The target was dimethyladenosine transferase from Actinomycetes, or possibly one domain of it.

Target sequence: MTPADHAVIAGRTVTASTVVAAPAAEVFALLADPHRHHEFDGSGTVRAAVTGPDRLGPGDRFSMSMRIGMPYRVTNSVVEFEQDRRIAWCHFAKAIWRYELDPVDGGTRVTETFDYGGSRFARGMELMKFPQGNAKSIRDTLRRLVTIFGAPA

Starting binder sequence: NEIERLLYILEVLFEHAMEVLEELQELMEILEEAEEEEEEEDDPEGPDGDSLGELIDELKEKLKELMEELIFVMNMIYIIIIKLIREIEKLE

This is the structural model for those sequences.
């Protein structure tokens, strides 16, 4: 039984984890390249016109096209950065997407968190059931990461 | 009922949109003042001119971010309005 198949919604955060059969540096390289985010993104967003550096560092920005009803652009800023360990970016309205990487036997534990507690839209997001939708998106993203890097033995 | 739930959500979303609009108006005023100050600089390429240009660029990036927030909430409002229309059509 794996907690990775169950996203936890608590305290205006949505979190899930999985383990992949790859070193943390390899996983981090994928996460830090915004042009490759379409490979693991579980939200099903439009990925055309991704702009930004090929390798994210602290304070870097990257932009992508999104669609909720009408198409629009969103700009992310990297707000947490620890090489091969942690990367987070601020999505609209101070909502944070965070990846944490922990070495474990057989690979790396990848934890993905959506933290919307600092967002002015938190109440509206809850009424629109975005935390529940993002719980599904996080699980789908983690499953894609397992497909990319392999499941541990 | 569902119509009452959707109207409540719409009310909350409009409150969010108004907050973003207020910040946009404040930022536009600050940006306008900064751009007027830059135009009045004796030497816009001197040491002080580069610093003001960097501030203006930062304000423009913040403006872009606020516009993205506004568009996000307007898309949410659109979705709720479409759902509301569909619920009202069920009454006919």
């Amino acid at each position: 039984m794996t907690p990775a198949d169950h996203a936890v919604i608590a305290g205006r955060t949505v979190t899930a984890s999985t383990v992949v059969a790859a070193p943390a540096a390899e996983v981090f390289a994928l996460l830090a390249d915004p042009h490759r985010h379409h490979e693991f993104d579980g939200s099903g967003t439009v990925r055309a016109a991704v702009t930004g550096p090929d390798r994210l560092g602290p304070g870097d920005r990257f932009s992508m096209s999104m669609r909720i009803g009408m198409p629009y652009r969103v700009t992310n800023s990297v707000v947490e950065f620890e090489q091969d360990r942690r990367i987070a970016w601020c999505h609209f309205a101070k909502a944070i997407w965070r990846y944490e990487l922990d070495p474990v036997d057989g690979g790396t534990r990848v934890t993905e968190t959506f933290d919307y507690g600092g967002s002015r839209f938190a109440r509206g997001m809850e009424l629109m059931k975005f935390p529940q939708g993002n719980a599904k998106s996080i699980r789908d993203t983690l499953r894609r990461l397992v497909t990319i890097f392999g499941a541990p033995a | 009922n569902e119509i009452e739930r959707l109207l409540y959500i719409l009310e909350v979303l409009f409150e969010h949109a108004m907050e973003v609009l207020e910040e946009l108006q404040e930022l536009m005023e600050i940006l306008e003042e900064a751009e007027e100050e830059e135009e009045e600089e004796d030497d816009p390429e001197g040491p002080d001119g580069d610093s003001l240009g960097e501030l203006i660029d930062e304000l423009k990036e913040k403006l872009k971010e606020l516009m993205e927030e506004l568009i996000f909430v307007m898309n949410m409002i659109y979705i709720i309005i479409i759902k509301l229309i569909r619920e009202i059509e069920k009454l006919e």

All structures and outcomes here were computed predictions, not laboratory measurements.

The first design changed binder Val12 to Tyr, His16 to Phe and Glu68 to Trp. On the target, Val12 had touched Arg123 and Leu127, His16 had hydrogen-bonded to the Arg120 and Gly124 backbones, and Glu68 had bonded to Thr75. The set was predicted to be tolerated, and the starting binder remained the baseline. Tyr12 added target Gly124, Phe16 lay against Arg120 and Phe121, and Trp68 met Tyr72, Arg73 and Phe92. New packing may have offset the lost polar contacts.

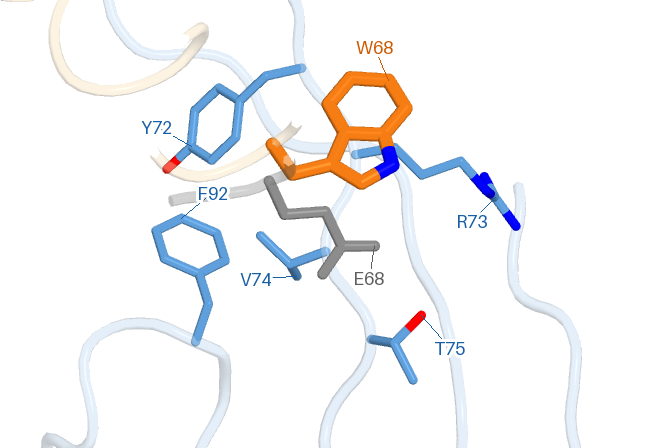
Binder Glu68 (gray) to Trp (orange), with target Tyr72, Arg73, Thr75 and Phe92 in blue. Dashes in these pictures mark polar contacts in a single prediction; the text goes by what most predictions agree on, which may be fewer bonds.

Binder His16 to Asn replaced the ring that made those backbone bonds and touched target Phe121. The result was a predicted gain, and Asn16 entered the baseline. It kept only the Phe121 contact, so the contacts did not explain the improvement.

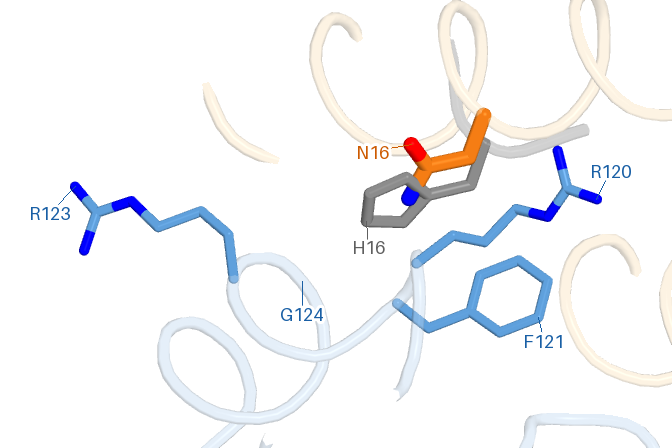
Binder His16 to Asn, beside target Arg120, Phe121 and Gly124.

The next design combined Tyr8 to Arg, Glu69 to Met and Ile71 to Val. Tyr8 had rested on target Leu127 and Ile71 on target Tyr72, while Glu69 had touched target Phe92 and Phe121 and formed a salt bridge with Arg120. A large predicted loss followed. Met69 and Val71 kept their packing, but Arg8 had no lasting partner, and target Arg120 lost its bridges to binder positions 19 and 69. Depriving that arginine of polar partners may have been costly.

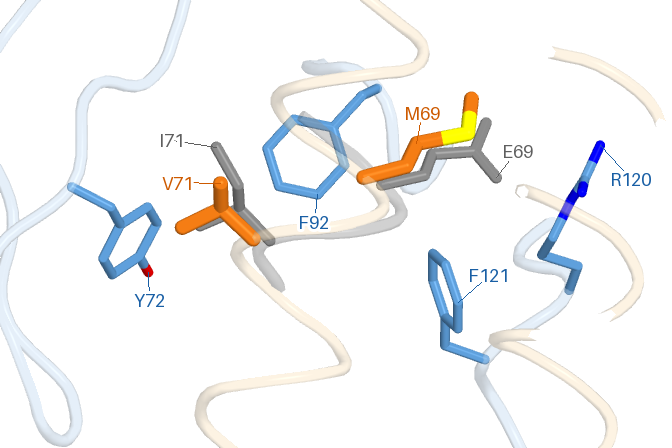
Binder Glu69 to Met and Ile71 to Val, with target Tyr72, Phe92, Arg120 and Phe121.

Glu68 to Gln, Phe72 to Trp and Asn75 to Val altered the binder's second helix. Glu68 had bonded to target Thr75, Phe72 had nestled among target Ile68, Phe92, Phe121 and Phe130, and Asn75 had bonded to the target's Met70 backbone. The mutations were predicted to be harmless but were not kept. Those hydrogen bonds disappeared, and Trp72 traded target Ile68 for Met125, suggesting that this hydrophobic patch could accommodate a larger ring.

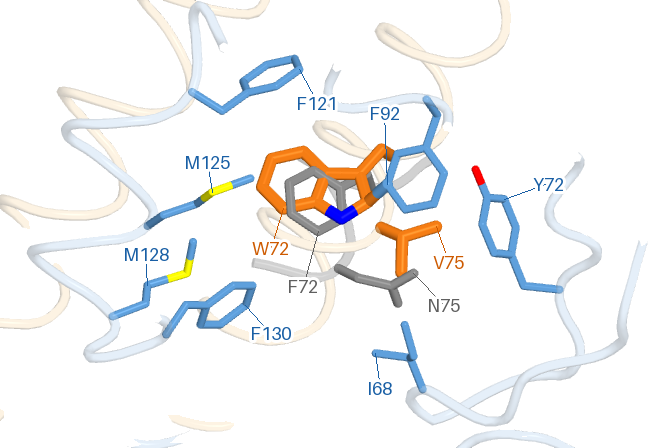
Binder Phe72 to Trp and Asn75 to Val, with target Ile68, Phe92, Phe121, Met125 and Phe130.

Asn16 to Gln lengthened the binder amide touching target Phe121. The prediction was essentially unchanged, and Asn16 stayed. Gln16 retained that contact and reached the target's Arg120 backbone with a hydrogen bond, so either amide seemed to suit the site.

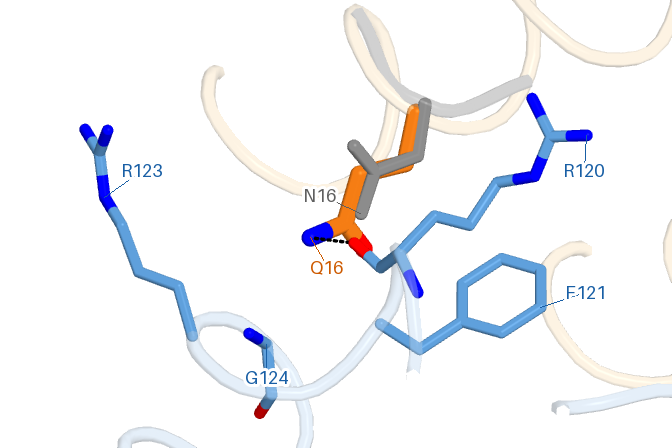
Binder Asn16 to Gln, near target Arg120 and Phe121.

Glu58 to Asp shortened a second-helix binder residue that had no persistent contact with the target. It was predicted to be tolerated, leaving the baseline as it was. Asp58 likewise had no partner, and retaining the charge outside the interface probably disturbed little.

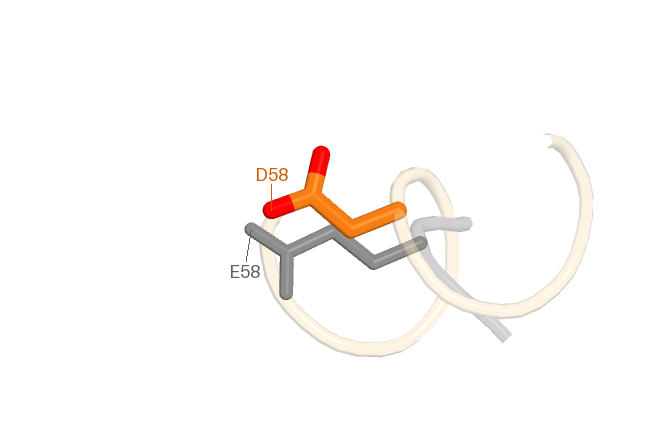
Binder Glu58 to Asp, with no target residue near enough to draw.

Another design joined Ile9 to Val, Glu19 to Lys, Leu66 to Asn and Glu68 to Ala. On the target, Ile9 had touched Leu127, Glu19 had paired with Arg120, Leu66 had grazed that arginine, and Glu68 had contacted Thr75 and Phe92. The combination was predicted to be harmful. Val9 and Ala68 kept their packing, but the salt bridge and the Thr75 hydrogen bond vanished. Placing a positive lysine beside an arginine was one plausible cause.

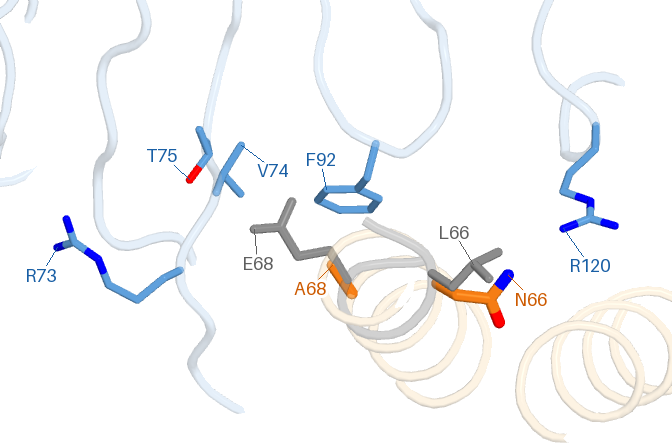
Binder Glu68 to Ala and Leu66 to Asn, with target Thr75, Phe92 and Arg120.

Glu23 to Ser, Glu68 to Gly and Met76 to Tyr came next. Glu23 had formed a salt bridge with target Arg120, Glu68 had bonded to target Thr75, and Met76 had lain against target Phe121, Met128 and Phe130. This brought a predicted loss. Tyr76 exchanged target Phe121 for Ile68, while Ser23 and Gly68 hardly reached the target. The missing polar contacts, or glycine's tendency to destabilize helices, may have outweighed contacts gained by the first helix.

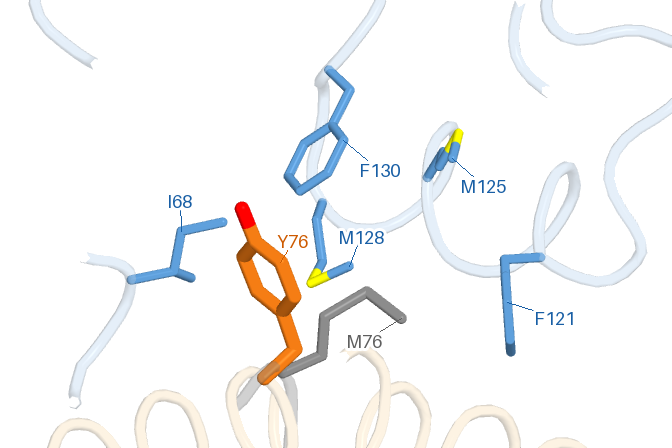
Binder Met76 to Tyr, among target Ile68, Phe121, Met128 and Phe130.

Binder Ile9 to Leu moved the branch point of a side chain resting on target Leu127. The mutation was predicted to be damaging. Leu9 additionally reached target Met128, but binder Ile79 lost that same residue, and binder Asn75 lost its backbone bond to target Met70. The new shape may have shifted how the second helix sat.

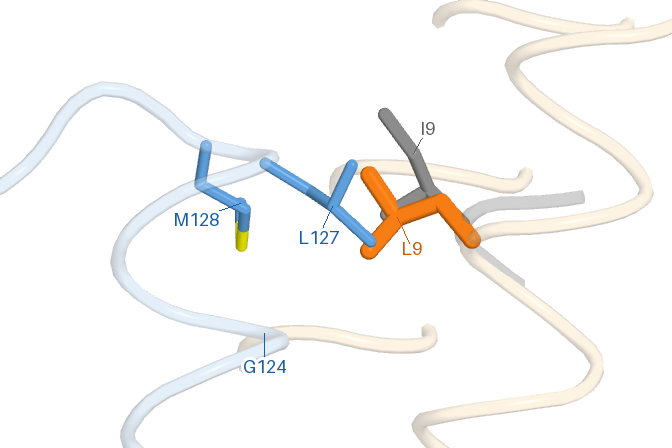
Binder Ile9 to Leu, beside target Gly124, Leu127 and Met128.

Leu13 to Phe, Glu68 to Leu and Met76 to Gln were then made together. On the target, Leu13 had only brushed Gly124 and Met128, Glu68 had contacted Thr75 and Phe92, and Met76 had touched Phe121, Met128 and Phe130. The design was predicted to be advantageous and became the baseline. Phe13 settled against target Gly124 and Met128, and Leu68 against target Tyr72 and Phe92, whereas Gln76 made only faint contact. Better hydrophobic packing probably helped, since glycine leaves room for a ring and leucine suits aromatic neighbors, although no mutation was tested alone.

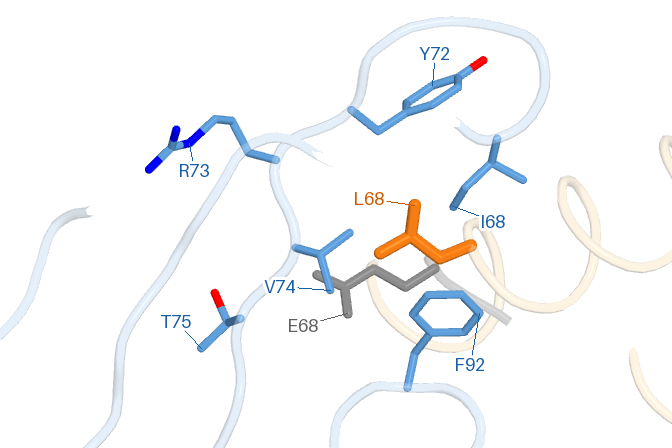
Binder Glu68 to Leu, with target Tyr72, Thr75 and Phe92.

The following design carried Phe13 to Met, Glu61 to Gly and Glu65 to Met. Phe13 had covered target Gly124 and Met128, Glu61 had grazed target Arg61, and Glu65 had touched target Phe92 and paired with Lys94. The predicted loss was large. The binder could not be placed reliably, so its contacts offered no explanation. Losing the ring, losing the acids or introducing a helical glycine could each have contributed.

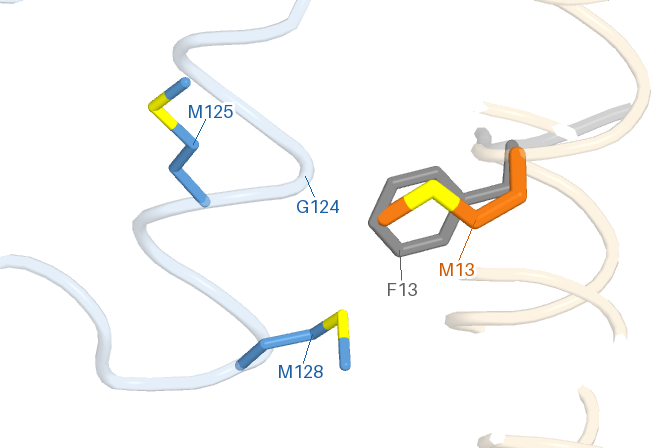
Binder Phe13 to Met, near target Gly124, Met125 and Met128.

Val12 to Leu, Glu65 to Asn and Glu69 to Gln involved both binder helices. Val12 had touched target Arg123 and Leu127, while Glu65 and Glu69 had formed salt bridges with target Lys94 and Arg120, respectively. Together they were predicted to be harmful. Leu12 lost Leu127 and Asn65 lost Lys94, although Gln69 hydrogen-bonded to target Arg120 and the Phe92 backbone. Either missing contact might have mattered.

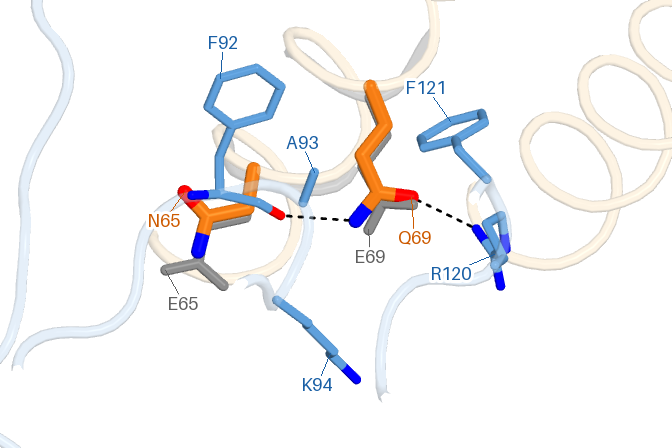
Binder Glu69 to Gln and Glu65 to Asn, with target Phe92, Lys94, Arg120 and Phe121.

Binder Val12 to Leu was then made alone, at the contact with target Arg123 and Leu127. It gave a predicted loss. Leu12 again missed Leu127, and binder Asn16 lost a bond to the target's Arg120 backbone that it made in this baseline. Compact valine apparently fitted better, and this mutation could have accounted for the preceding result.

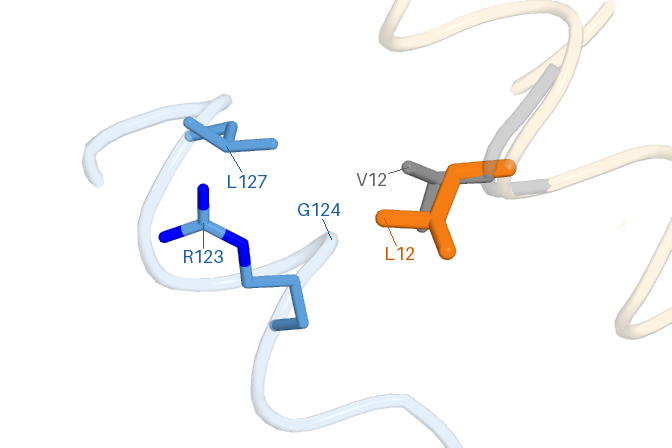
Binder Val12 to Leu, beside target Arg123, Gly124 and Leu127.

A further design combined Glu22 to Val, Glu23 to Asp, Glu69 to Gln and Gln76 to Met. Glu22 had lacked a regular partner, Glu23 and Glu69 had paired with target Arg120, and Gln76 had skimmed target Met128 and Phe130. The set was predicted to be helpful and was carried forward. Val22 stayed out of contact, Asp23 kept its salt bridge, Gln69 bonded to target Arg120 and the Phe92 backbone, and Met76 rested on target Phe130. The backbone bond and restored hydrophobic contact were likely contributors, though their effects could not be separated.

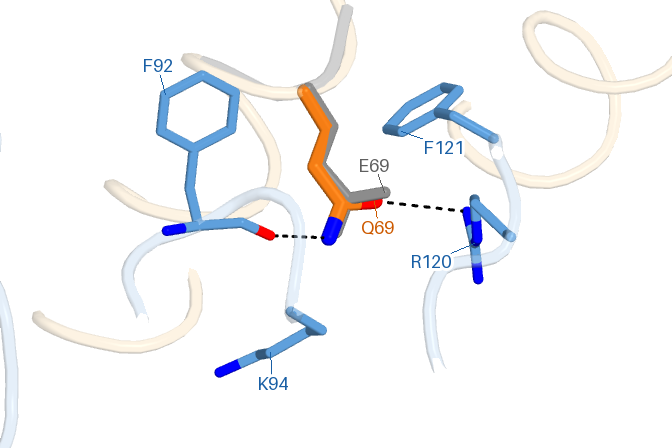
Binder Glu69 to Gln, with target Phe92, Lys94, Arg120 and Phe121.

Phe13 to Ser, Asp23 to Tyr, Phe72 to Trp and Asn75 to Leu followed. On the target, Phe13 had covered Gly124 and Met128, Asp23 had paired with Arg120, Phe72 had occupied the patch around Phe92 and Phe121, and Asn75 had touched Ile68. The design was predicted to be severely damaging, and no dependable binding arrangement emerged. Because Trp72 had been tolerated in another combination, suspicion fell more on losing the Phe13 ring and Asp23 charge.

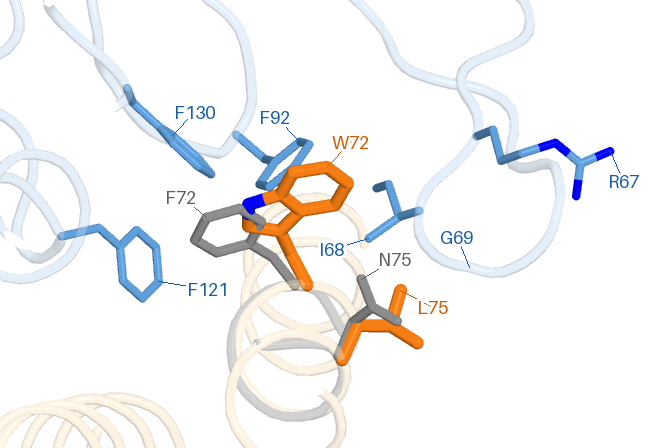
Binder Phe72 to Trp and Asn75 to Leu, laid onto the baseline's pose, with target Ile68, Phe92, Phe121 and Phe130.

Lys62 to Glu reversed a charge on the binder's second helix that had no stable target partner. The mutation was predicted to be neutral and was not retained. Glu62 also made no lasting contact, which probably explained the indifference.

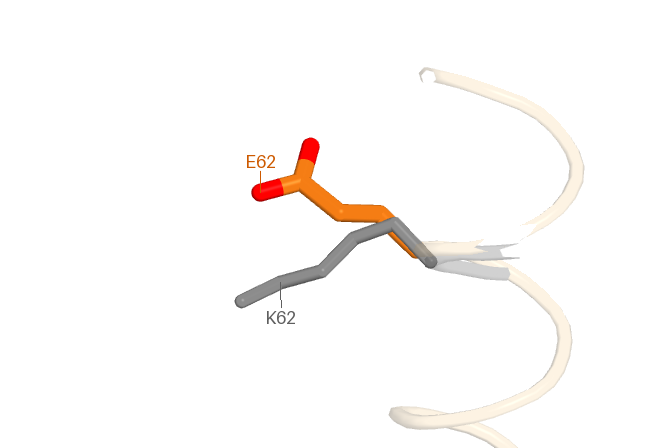
Binder Lys62 to Glu, with no target residue close enough to show.

The best design therefore carried Leu13 to Phe, His16 to Asn, Glu22 to Val, Glu23 to Asp, Glu68 to Leu and Glu69 to Gln. It showed a large predicted gain over the start, with a confidently modelled interface.

Final binder sequence: NEIERLLYILEVFFENAMEVLVDLQELMEILEEAEEEEEEEDDPEGPDGDSLGELIDELKEKLKELMLQLIFVMNMIYIIIIKLIREIEKLE

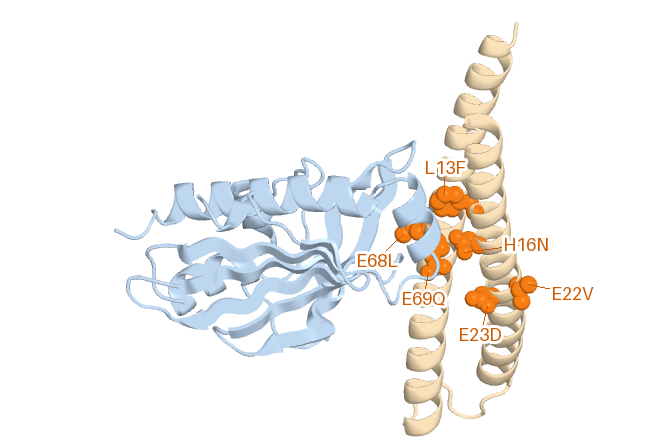
The final complex, with the target pale blue, the binder pale orange and side chains that differ from the start as orange spheres.

Overall, the predictions favored a closely fitted hydrophobic face with polar partners for the target's charges. On the binder's first helix, this meant Tyr8 and the beta-branched Ile9 and Val12 against target Leu127, Phe13 over target Gly124 and Met128, and an amide at position 16 beside target Phe121. On the second, it meant nonpolar Leu68 and Ile71 against target Tyr72, aromatic Phe72 among target Ile68, Phe92, Phe121 and Phe130, and Met76 on target Phe130. Target Arg120 was best served by an acid at binder position 23 and a hydrogen-bonding side chain at 69, and target Lys94 by an acid at 65. The predictions disfavored leucine at binder position 9 or 12. Less certainly, because the mutations came in groups, they also disfavored replacing Phe13, putting glycine in the second helix and stripping target Arg120 of its polar partners.